# Mutating a nanobody against 4a-hydroxytetrahydrobiopterin dehydratase

The target is 4a-hydroxytetrahydrobiopterin dehydratase from Nitrobacteraceae.

Target sequence: MAFEALFAKDLAKDLDKTPASLDELRTRVFYALQRHPLCRQVEFDIVSTPRTRRTNWTVSLHSVQPGALWTAHEIVADIQEAYELAAAA

Starting nanobody, numbered sequentially: EVQLVESGGGLVQAGESLRLSCAASGSTLSLGNMGWYRQPPGKQREGVAAIFFDETILYAESVKGRFAISKANAKNTVYLQMNSLRPEDTAVYYCKVKRRGQTYWGQGTQVTVSS

Modelled complex:
């Protein structure tokens, strides 16, 4: 099996992300969290992560109830799978 | 379609270690949400450890310092290293992957820790 073909397929998948501005990401994360009752009080900051190949951004979560932590990370992960942080305009 | 196959379970004595593996096929495991859950005898399934898309790792309080989750991207495999096992860790262990809103579960692997 040519490992390079499998590797290229993974990289192409990551390159299909939609570029989004910082403000767009904040809005998407905010509303996604708001839809889950346990996550409505969660506060967050968007943080650049230039060293990861799967995402160039993450969140720093604040004010998270213990029961909500796992769910909040799942919500953010779904958005990270679809969107990348665009270069600063 | 993602398919998950767990392995590495078994019978061990308290204080010993086991390493569980979960191999994924059908899609790449450059996946955001990978985790291990367990169902002890007569109890409900509970979360054990997870790696999220940004590589943030969470552990259940009862396993912190003893268990370690990791992944090998080139092999589409996630691992659970379980050290200092206790009888209370006896359970069926399940691998879970979430991708693009879809949740996939493995069939489970039995871990039994005798005193």
């Amino acid at each position: 099996m040519a490992f390079e073909a499998l590797f290229a397929k993974d990289l192409a998948k990551d390159l299909d992300k939609t570029p989004a501005s910082l403000d767009e990401l904040r809005t998407r994360v905010f509303y996604a969290l708001q839809r889950h009752p346990l996550c409505r009080q969660v506060e967050f900051d968007i943080v650049s992560t230039p060293r990861t190949r799967r995402t160039n951004w993450t969140v720093s979560l604040h004010s998270v109830q213990p029961g909500a932590l796992w769910t909040a990370h799942e919500i953010v992960a779904d958005i990270q799978e679809a969107y990348e942080l665009a270069a600063a305009a | 379609e993602v398919q998950l196959v767990e392995s590495g379970g078994g019978l061990v004595q308290a204080g010993e270690s086991l390493r569980l593996s979960c191999a994924a096929s059908g899609s790449t495991l450059s996946l955001g949400n990978m985790g291990w859950y367990r169902q002890p005898p007569g109890k409900q399934r509970e979360g054990v450890a997870a790696i999220f898309f940004d590589e943030t790792i969470l552990y259940a309080e009862s396993v912190k310092g003893r268990f370690a989750i990791s992944k090998a991207n080139a092999k589409n495999t996630v691992y659970l290293q379980m050290n200092s096992l206790r009888p209370e860790d006896t359970a069926v262990y399940y691998c879970k992957v979430k991708r693009r809103g879809q949740t996939y579960w493995g069939q489970g692997t039995q871990v039994t820790v005798s005193s």

All structures and binding outcomes here are computed, not measured.

## Round 1: S30R + G32S

In CDR1, Ser30 makes a backbone hydrogen bond to target Arg54, which Gly32 only grazes. Computed binding goes up, and the double mutant becomes the reference.

Arg30 keeps the bond and packs against target Arg54 despite their like charges, while Ser32 stays peripheral. Binder Arg100 gains a salt bridge to target Asp16. The added contacts may explain the gain, but neither mutation can be credited alone.

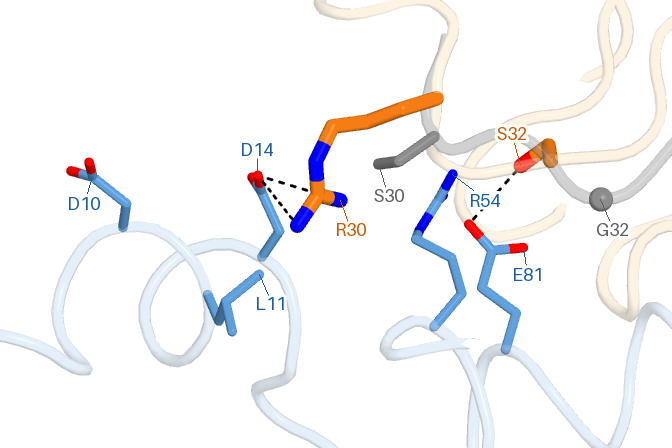
S30R + G32S near target Asp14, Arg54 and Glu81, with old side chains gray, new ones orange and target residues blue. Each close-up shows one of several predicted models, with close polar atoms joined by dashes; a bond that most other predictions lack is treated as absent in the text.

## Round 2: K98R + R99G

In CDR3, Lys98 packs on target Asp78 and forms a salt bridge with it, while Arg99 brushes target Glu81. The pair is predicted to be helpful and joins the reference.

Arg98 retains the bridge, and Gly99 remains marginal. Binder Tyr37 loses its hydrogen bond to target Trp70, so the contacts offer no obvious explanation. Arginine's broad charged group may suit the aspartate better.

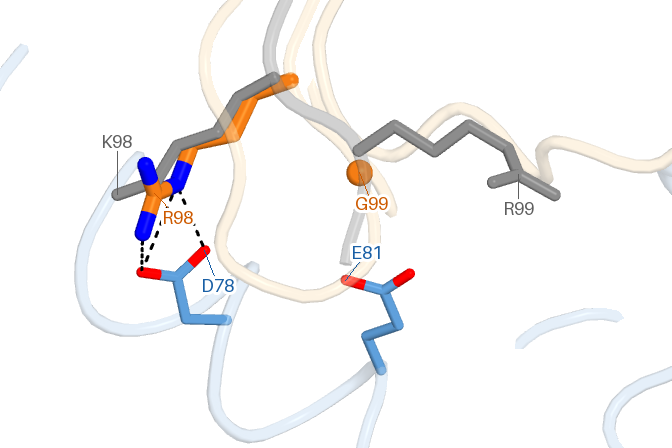
K98R + R99G with target Asp78 and Glu81.

## Round 3: T28K + R30E

Thr28 in CDR1 grazes target Asp10. Arg30 now lies against target Lys13, Asp14 and Arg54, with a salt bridge to Asp14. Computed binding goes down, and the reference stays.

Lys28 finds no stable partner, Glu30 holds only a backbone bond to target Arg54, and binder Leu31 loses its own bond to that residue. A looser CDR1 is a plausible cause.

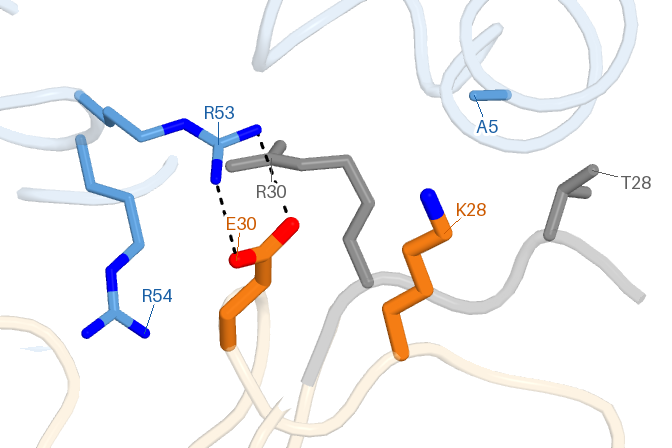
T28K + R30E near target Arg53 and Arg54, with the old binder overlaid on the new pose.

## Round 4: L58Y

Leu58 in CDR2 rests on target Leu69, Trp70 and His73. Tyrosine here is predicted to be harmful and is dropped.

Tyr58 touches the same residues and adds a hydrogen bond to His73. However, binder Tyr37 leaves target Trp70, and Arg30 loses its salt bridge. The larger ring may disturb neighboring packing by more than the new bond repays.

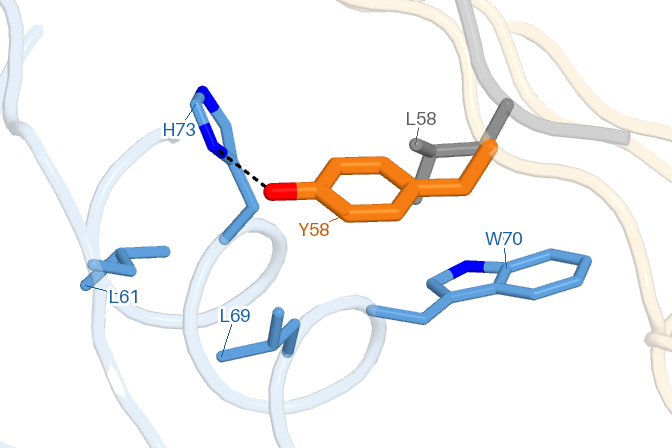
L58Y with target Leu69, Trp70 and His73.

## Round 5: R30N

This mutation replaces Arg30 alone, with its packing on target Lys13, Asp14 and Arg54 and its bridge to Asp14. The change is predicted to be harmless but no improvement, so arginine stays.

Asn30 packs on target Arg54 and bonds to it through the backbone. The Asp14 salt bridge therefore looks dispensable.

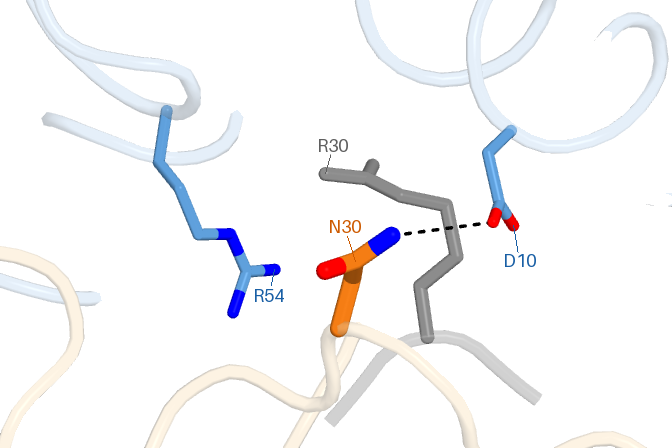
R30N near target Asp10 and Arg54, with the old binder overlaid on the new pose.

## Round 6: S32Q

Ser32 in CDR1 lightly touches target Arg54, Ala77 and Glu81. With glutamine, computed binding goes down, and serine is retained.

Gln32 only skims Glu81. The contacts say little, though a longer side chain may fit poorly here.

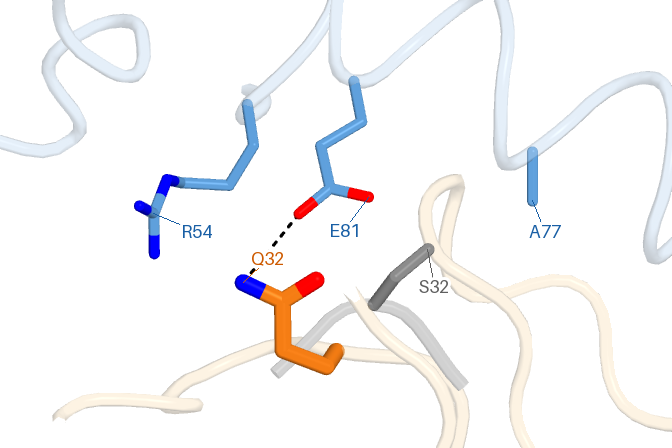
S32Q with target Arg54, Ala77 and Glu81.

## Round 7: F53G + T56I

In CDR2, Phe53 nestles among target Arg54, Thr55, Ala77, Gln80 and Glu81, and Thr56 leans on target His73. The combination is predicted to be harmful and is set aside.

Ile56 still meets His73, but Gly53 hardly reaches Ala77 and Gln80. Binder Asp54 also loses its hydrogen bond to target Thr58. Removing the ring is the likelier cause, although the mutations are not separated.

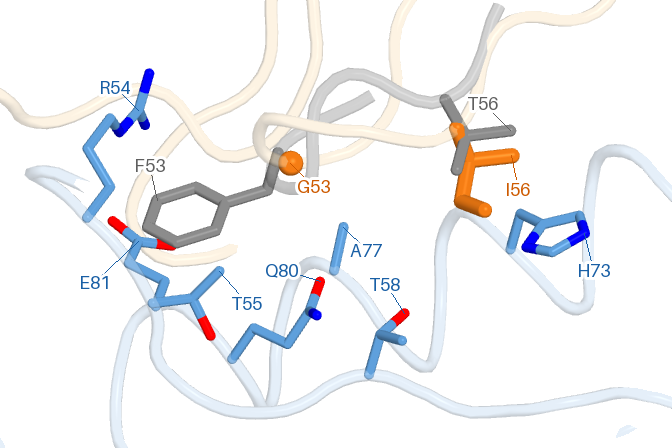
F53G + T56I with target Arg54, Thr55, His73, Ala77, Gln80 and Glu81.

## Round 8: L58Q + Y59L

Leu58 covers target Leu69, Trp70 and His73, while its neighbor Tyr59 just reaches Trp70. Computed binding holds about level, leaving the reference in place.

The pose shifts, Gln58 keeps only Leu69, and Leu59 has no lasting contact. New CDR1 contacts, including a hydrogen bond from Asn33 to the backbone of target His73, may offset the lost CDR2 packing.

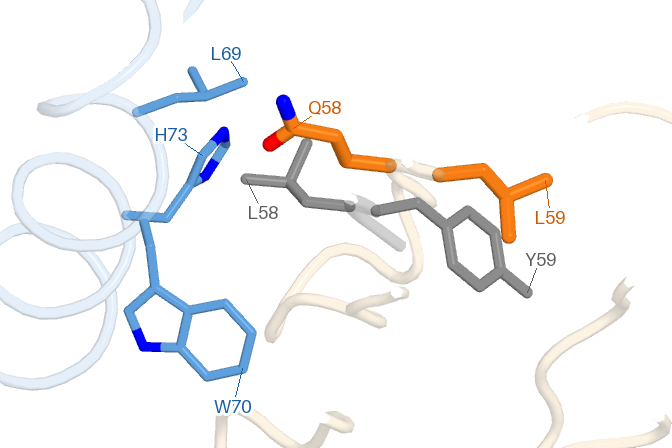
L58Q + Y59L with target Leu69, Trp70 and His73.

## Round 9: F53R + R100M

Phe53 spans the target from Arg54 and Thr55 to Ala77, Gln80 and Glu81. Arg100 in CDR3 makes a backbone hydrogen bond to that glutamate. Computed binding goes down sharply, and neither mutation is kept.

Met100 preserves the bond and packs on target Lys13. Arg53 gains a salt bridge to target Asp14, but abandons the helix and sits near positive target Lys17 and Arg54. Lost packing and repulsion probably outweigh the bridge.

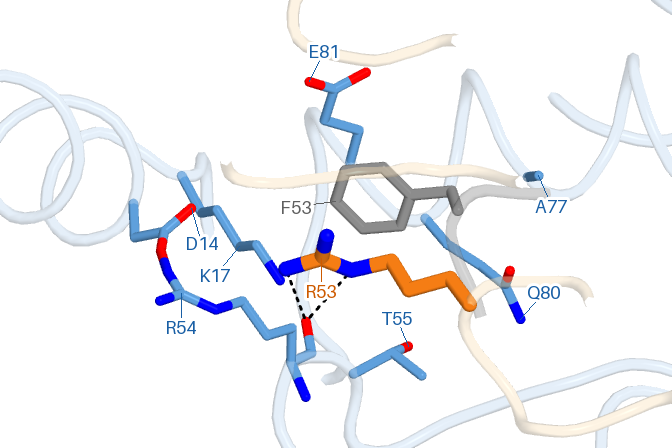
F53R with target Asp14, Lys17, Arg54, Thr55, Ala77, Gln80 and Glu81.

## Round 10: N33K + Y59K

Asn33 in CDR1 skims target Glu74 and Ala77, and Tyr59 skims target Trp70. The two lysines are predicted to be neutral and are not adopted.

Lys33 forms a salt bridge with Glu74, while Lys59 stays marginal. Binder Arg30 trades its bridge to target Asp14 for contacts with target Glu81. Gains and losses may simply cancel.

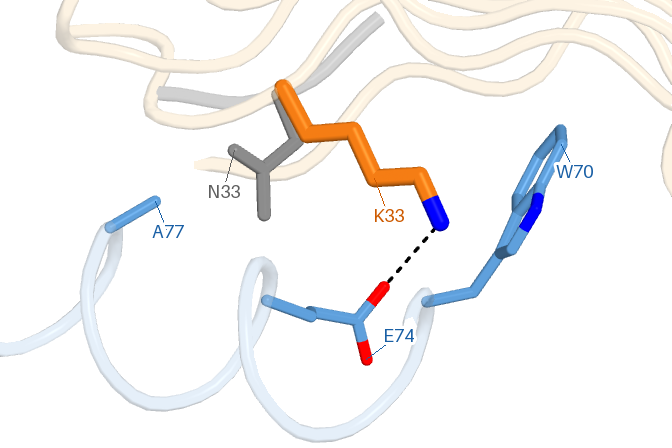
N33K with target Trp70, Glu74 and Ala77.

## Round 11: R30Y + G99Y

Arg30 contacts target Lys13, Asp14 and Arg54, whereas Gly99 scarcely meets target Glu81. Computed binding goes down with the two tyrosines, so the reference stands.

Tyr30 packs on target Leu6 instead, keeping a backbone bond to Arg54. Tyr99 only brushes target Lys13 and Glu81. Either ring may be ill suited to these charged surroundings.

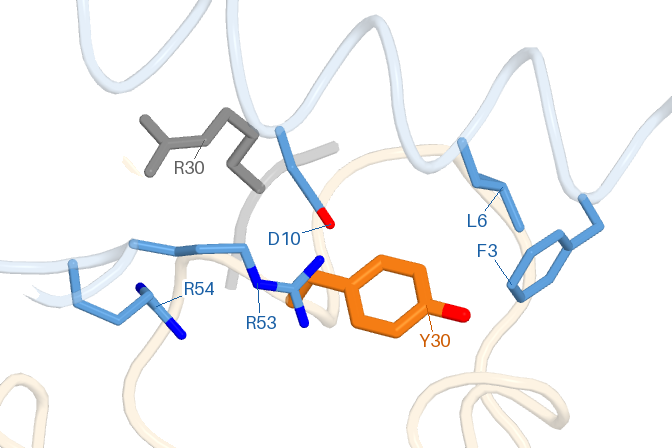
R30Y near target Phe3, Leu6 and Arg54, with the old binder overlaid on the new pose.

## Round 12: R98K

Arg98, salt-bridged to target Asp78, returns to the starting lysine. The reversal is predicted to be harmful, and arginine remains.

Lys98 makes the same bridge, although binder Arg30 loses its own to target Asp14. Charge alone seems insufficient: arginine's reach and hydrogen-bonding geometry may matter. This supports a role for K98R in round 2.

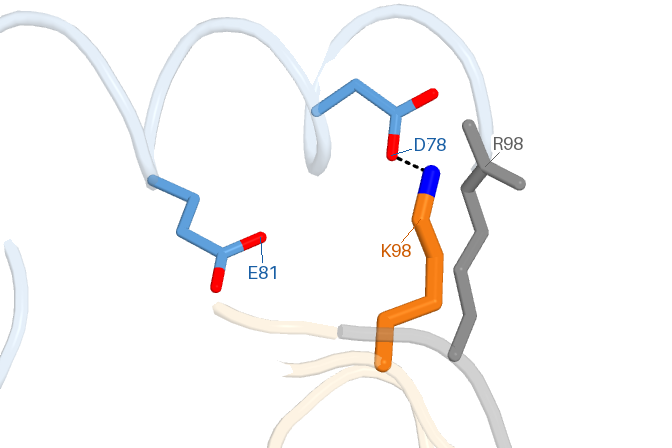
R98K with target Asp78 and Glu81.

## Round 13: F53E

Glutamate replaces the Phe53 ring that packs on target Arg54, Thr55, Ala77, Gln80 and Glu81. Computed binding goes down, and the mutation is discarded.

The pose moves, and Glu53 packs only on Arg54. Like glycine and arginine, it fails to cover the helix, suggesting that this site needs a broad nonpolar surface more than either charge.

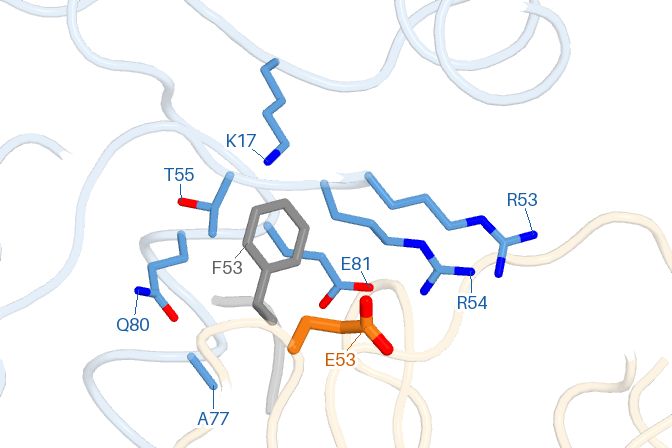
F53E with target Arg54, Thr55, Ala77, Gln80 and Glu81.

## Round 14: A50L + K96R

Ala50 in CDR2 touches target Trp70, and Lys96 in CDR3 forms a salt bridge with target Glu74. The pair is predicted to be harmless, with no gain to carry forward.

Arg96 maintains the bridge. Leu50 reaches both Trp70 and Glu74, but binder Tyr37 loses its packing on Trp70, so the extra bulk may just exchange one contact for another.

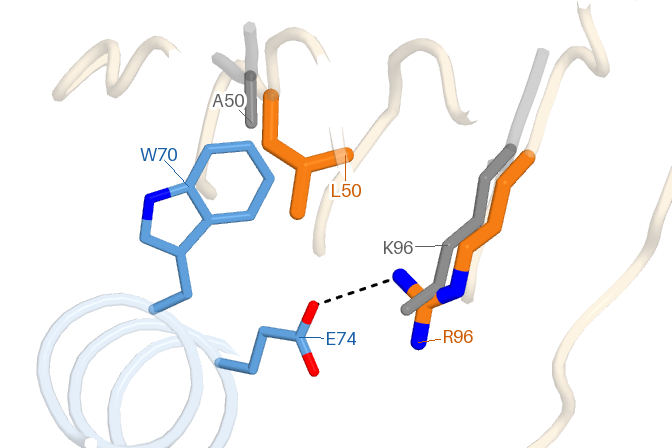
A50L + K96R with target Trp70 and Glu74.

## Round 15: G101E

Gly101 in CDR3 makes only glancing contact with target Glu81. Glutamate here is predicted to be very harmful and is rejected.

Glu101 has no steady target partner, so direct contacts do not explain the drop. The loop may need glycine's flexibility, or the new charge may be unwelcome near the acidic target helix.

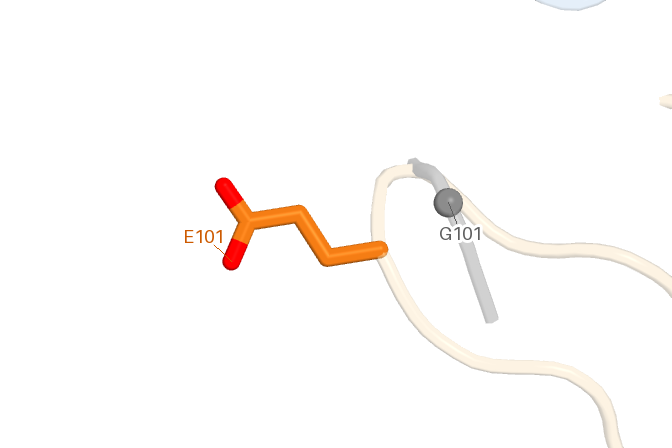
G101E, with no target residue close enough to be drawn.

## Round 16: N33T + R100N

Asn33 sits at the fringe of target Glu74 and Ala77, and Arg100 has its backbone bond to target Glu81. Computed binding barely moves, and the reference is unchanged.

Thr33 grazes Ala77, and Asn100 preserves the bond. That bond survives with arginine, methionine and asparagine, suggesting little dependence on the side chain.

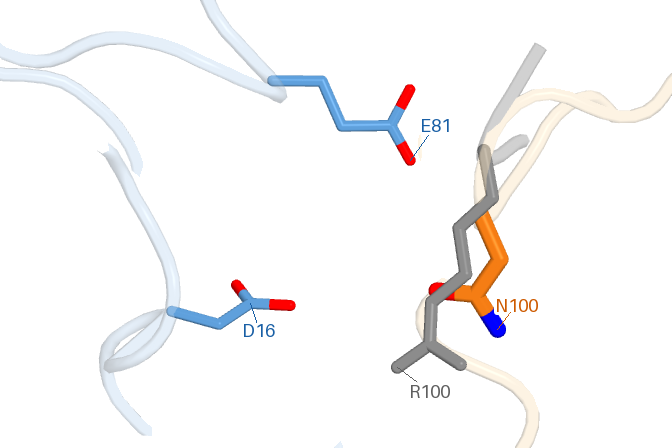
R100N with target Asp16 and Glu81.

## Round 17: R30Y + R98V

Arg30 bridges to target Asp14 while packing on Lys13 and Arg54, and Arg98 bridges to target Asp78. Replacing both sends computed binding far down, so both arginines stay.

Tyr30 packs only on Arg54, and Val98 merely brushes target Glu81. The drop exceeds that of round 11, which also had Tyr30, pointing to the lost Asp78 bridge as a likely contributor.

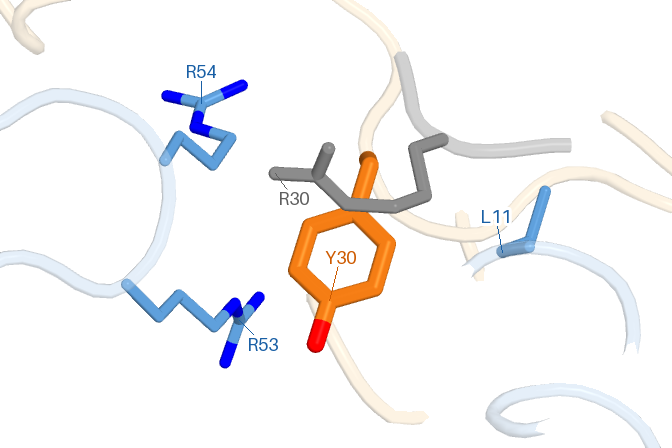
R30Y near target Leu11, Arg53 and Arg54, with the old binder overlaid on the new pose.

## Round 18: L31F

Leu31 in CDR1 meets the target through a backbone hydrogen bond to Arg54. Phenylalanine is predicted to be helpful and enters the reference.

Phe31 makes the same bond and no new contact, but its neighbors gain. Thr28 forms a backbone hydrogen bond with target Lys13, Leu29 packs on target Leu15, and Arg30 packs on target Ala12. The ring may act indirectly by shaping CDR1.

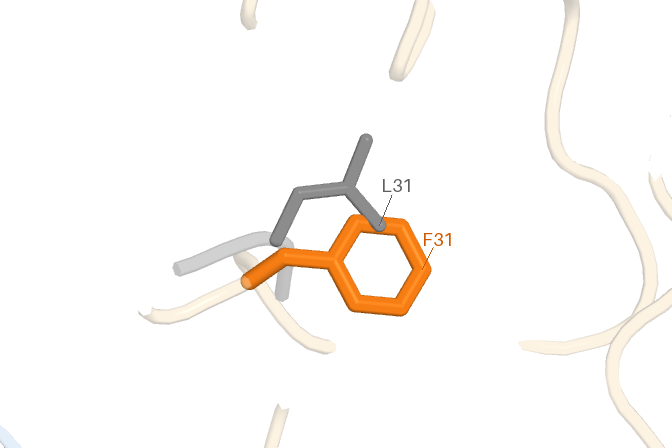
L31F, with no target residue close enough to be drawn.

## The final design

The best design carries S30R + L31F + G32S + K98R + R99G. Its computed binding is far better than the start's, and its interface is predicted with confidence.

Final sequence: EVQLVESGGGLVQAGESLRLSCAASGSTLRFSNMGWYRQPPGKQREGVAAIFFDETILYAESVKGRFAISKANAKNTVYLQMNSLRPEDTAVYYCKVRGRGQTYWGQGTQVTVSS

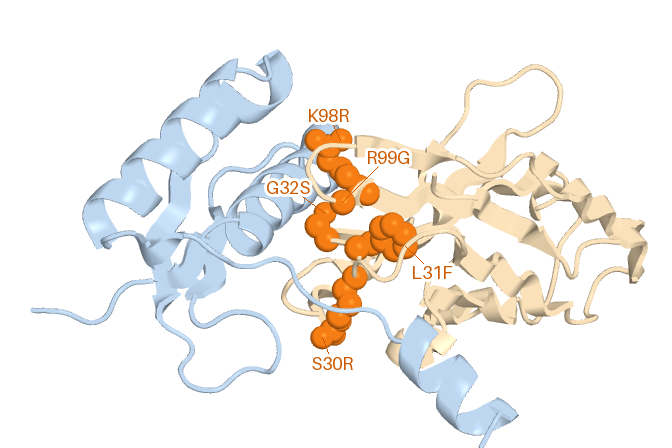
The final complex, with the target pale blue, the binder pale orange and the mutated side chains as orange spheres.

## What this target wants

The predictions favor a binder that covers the target helix from Leu69 to Glu81. Binder Tyr37, Ala50 and Leu58 pack around target Trp70, and Phe52 and Thr56 meet target His73. Phe53 spans the helix and the target's Arg54 loop, supported by a hydrogen bond from binder Asp54 to target Thr58. Position 53 appears to need a large nonpolar side chain, and leucine suits 58 better than tyrosine.

Target Glu74 and Asp78 favor positive partners: lysine or possibly arginine at binder position 96, and arginine at 98. CDR1 holds the target's Ala12 to Leu15 loop and Arg54, doing best with arginine or asparagine at 30, phenylalanine at 31 and a small residue at 32.

The predictions argue against glycine or charge at binder position 53, glutamine at 32, glutamate at 101 and replacing Arg98. Glutamate and tyrosine at 30 also look unfavorable, though each appears only in paired mutations. An extra hydrogen bond or salt bridge brings no predicted gain here when existing contacts are lost in exchange.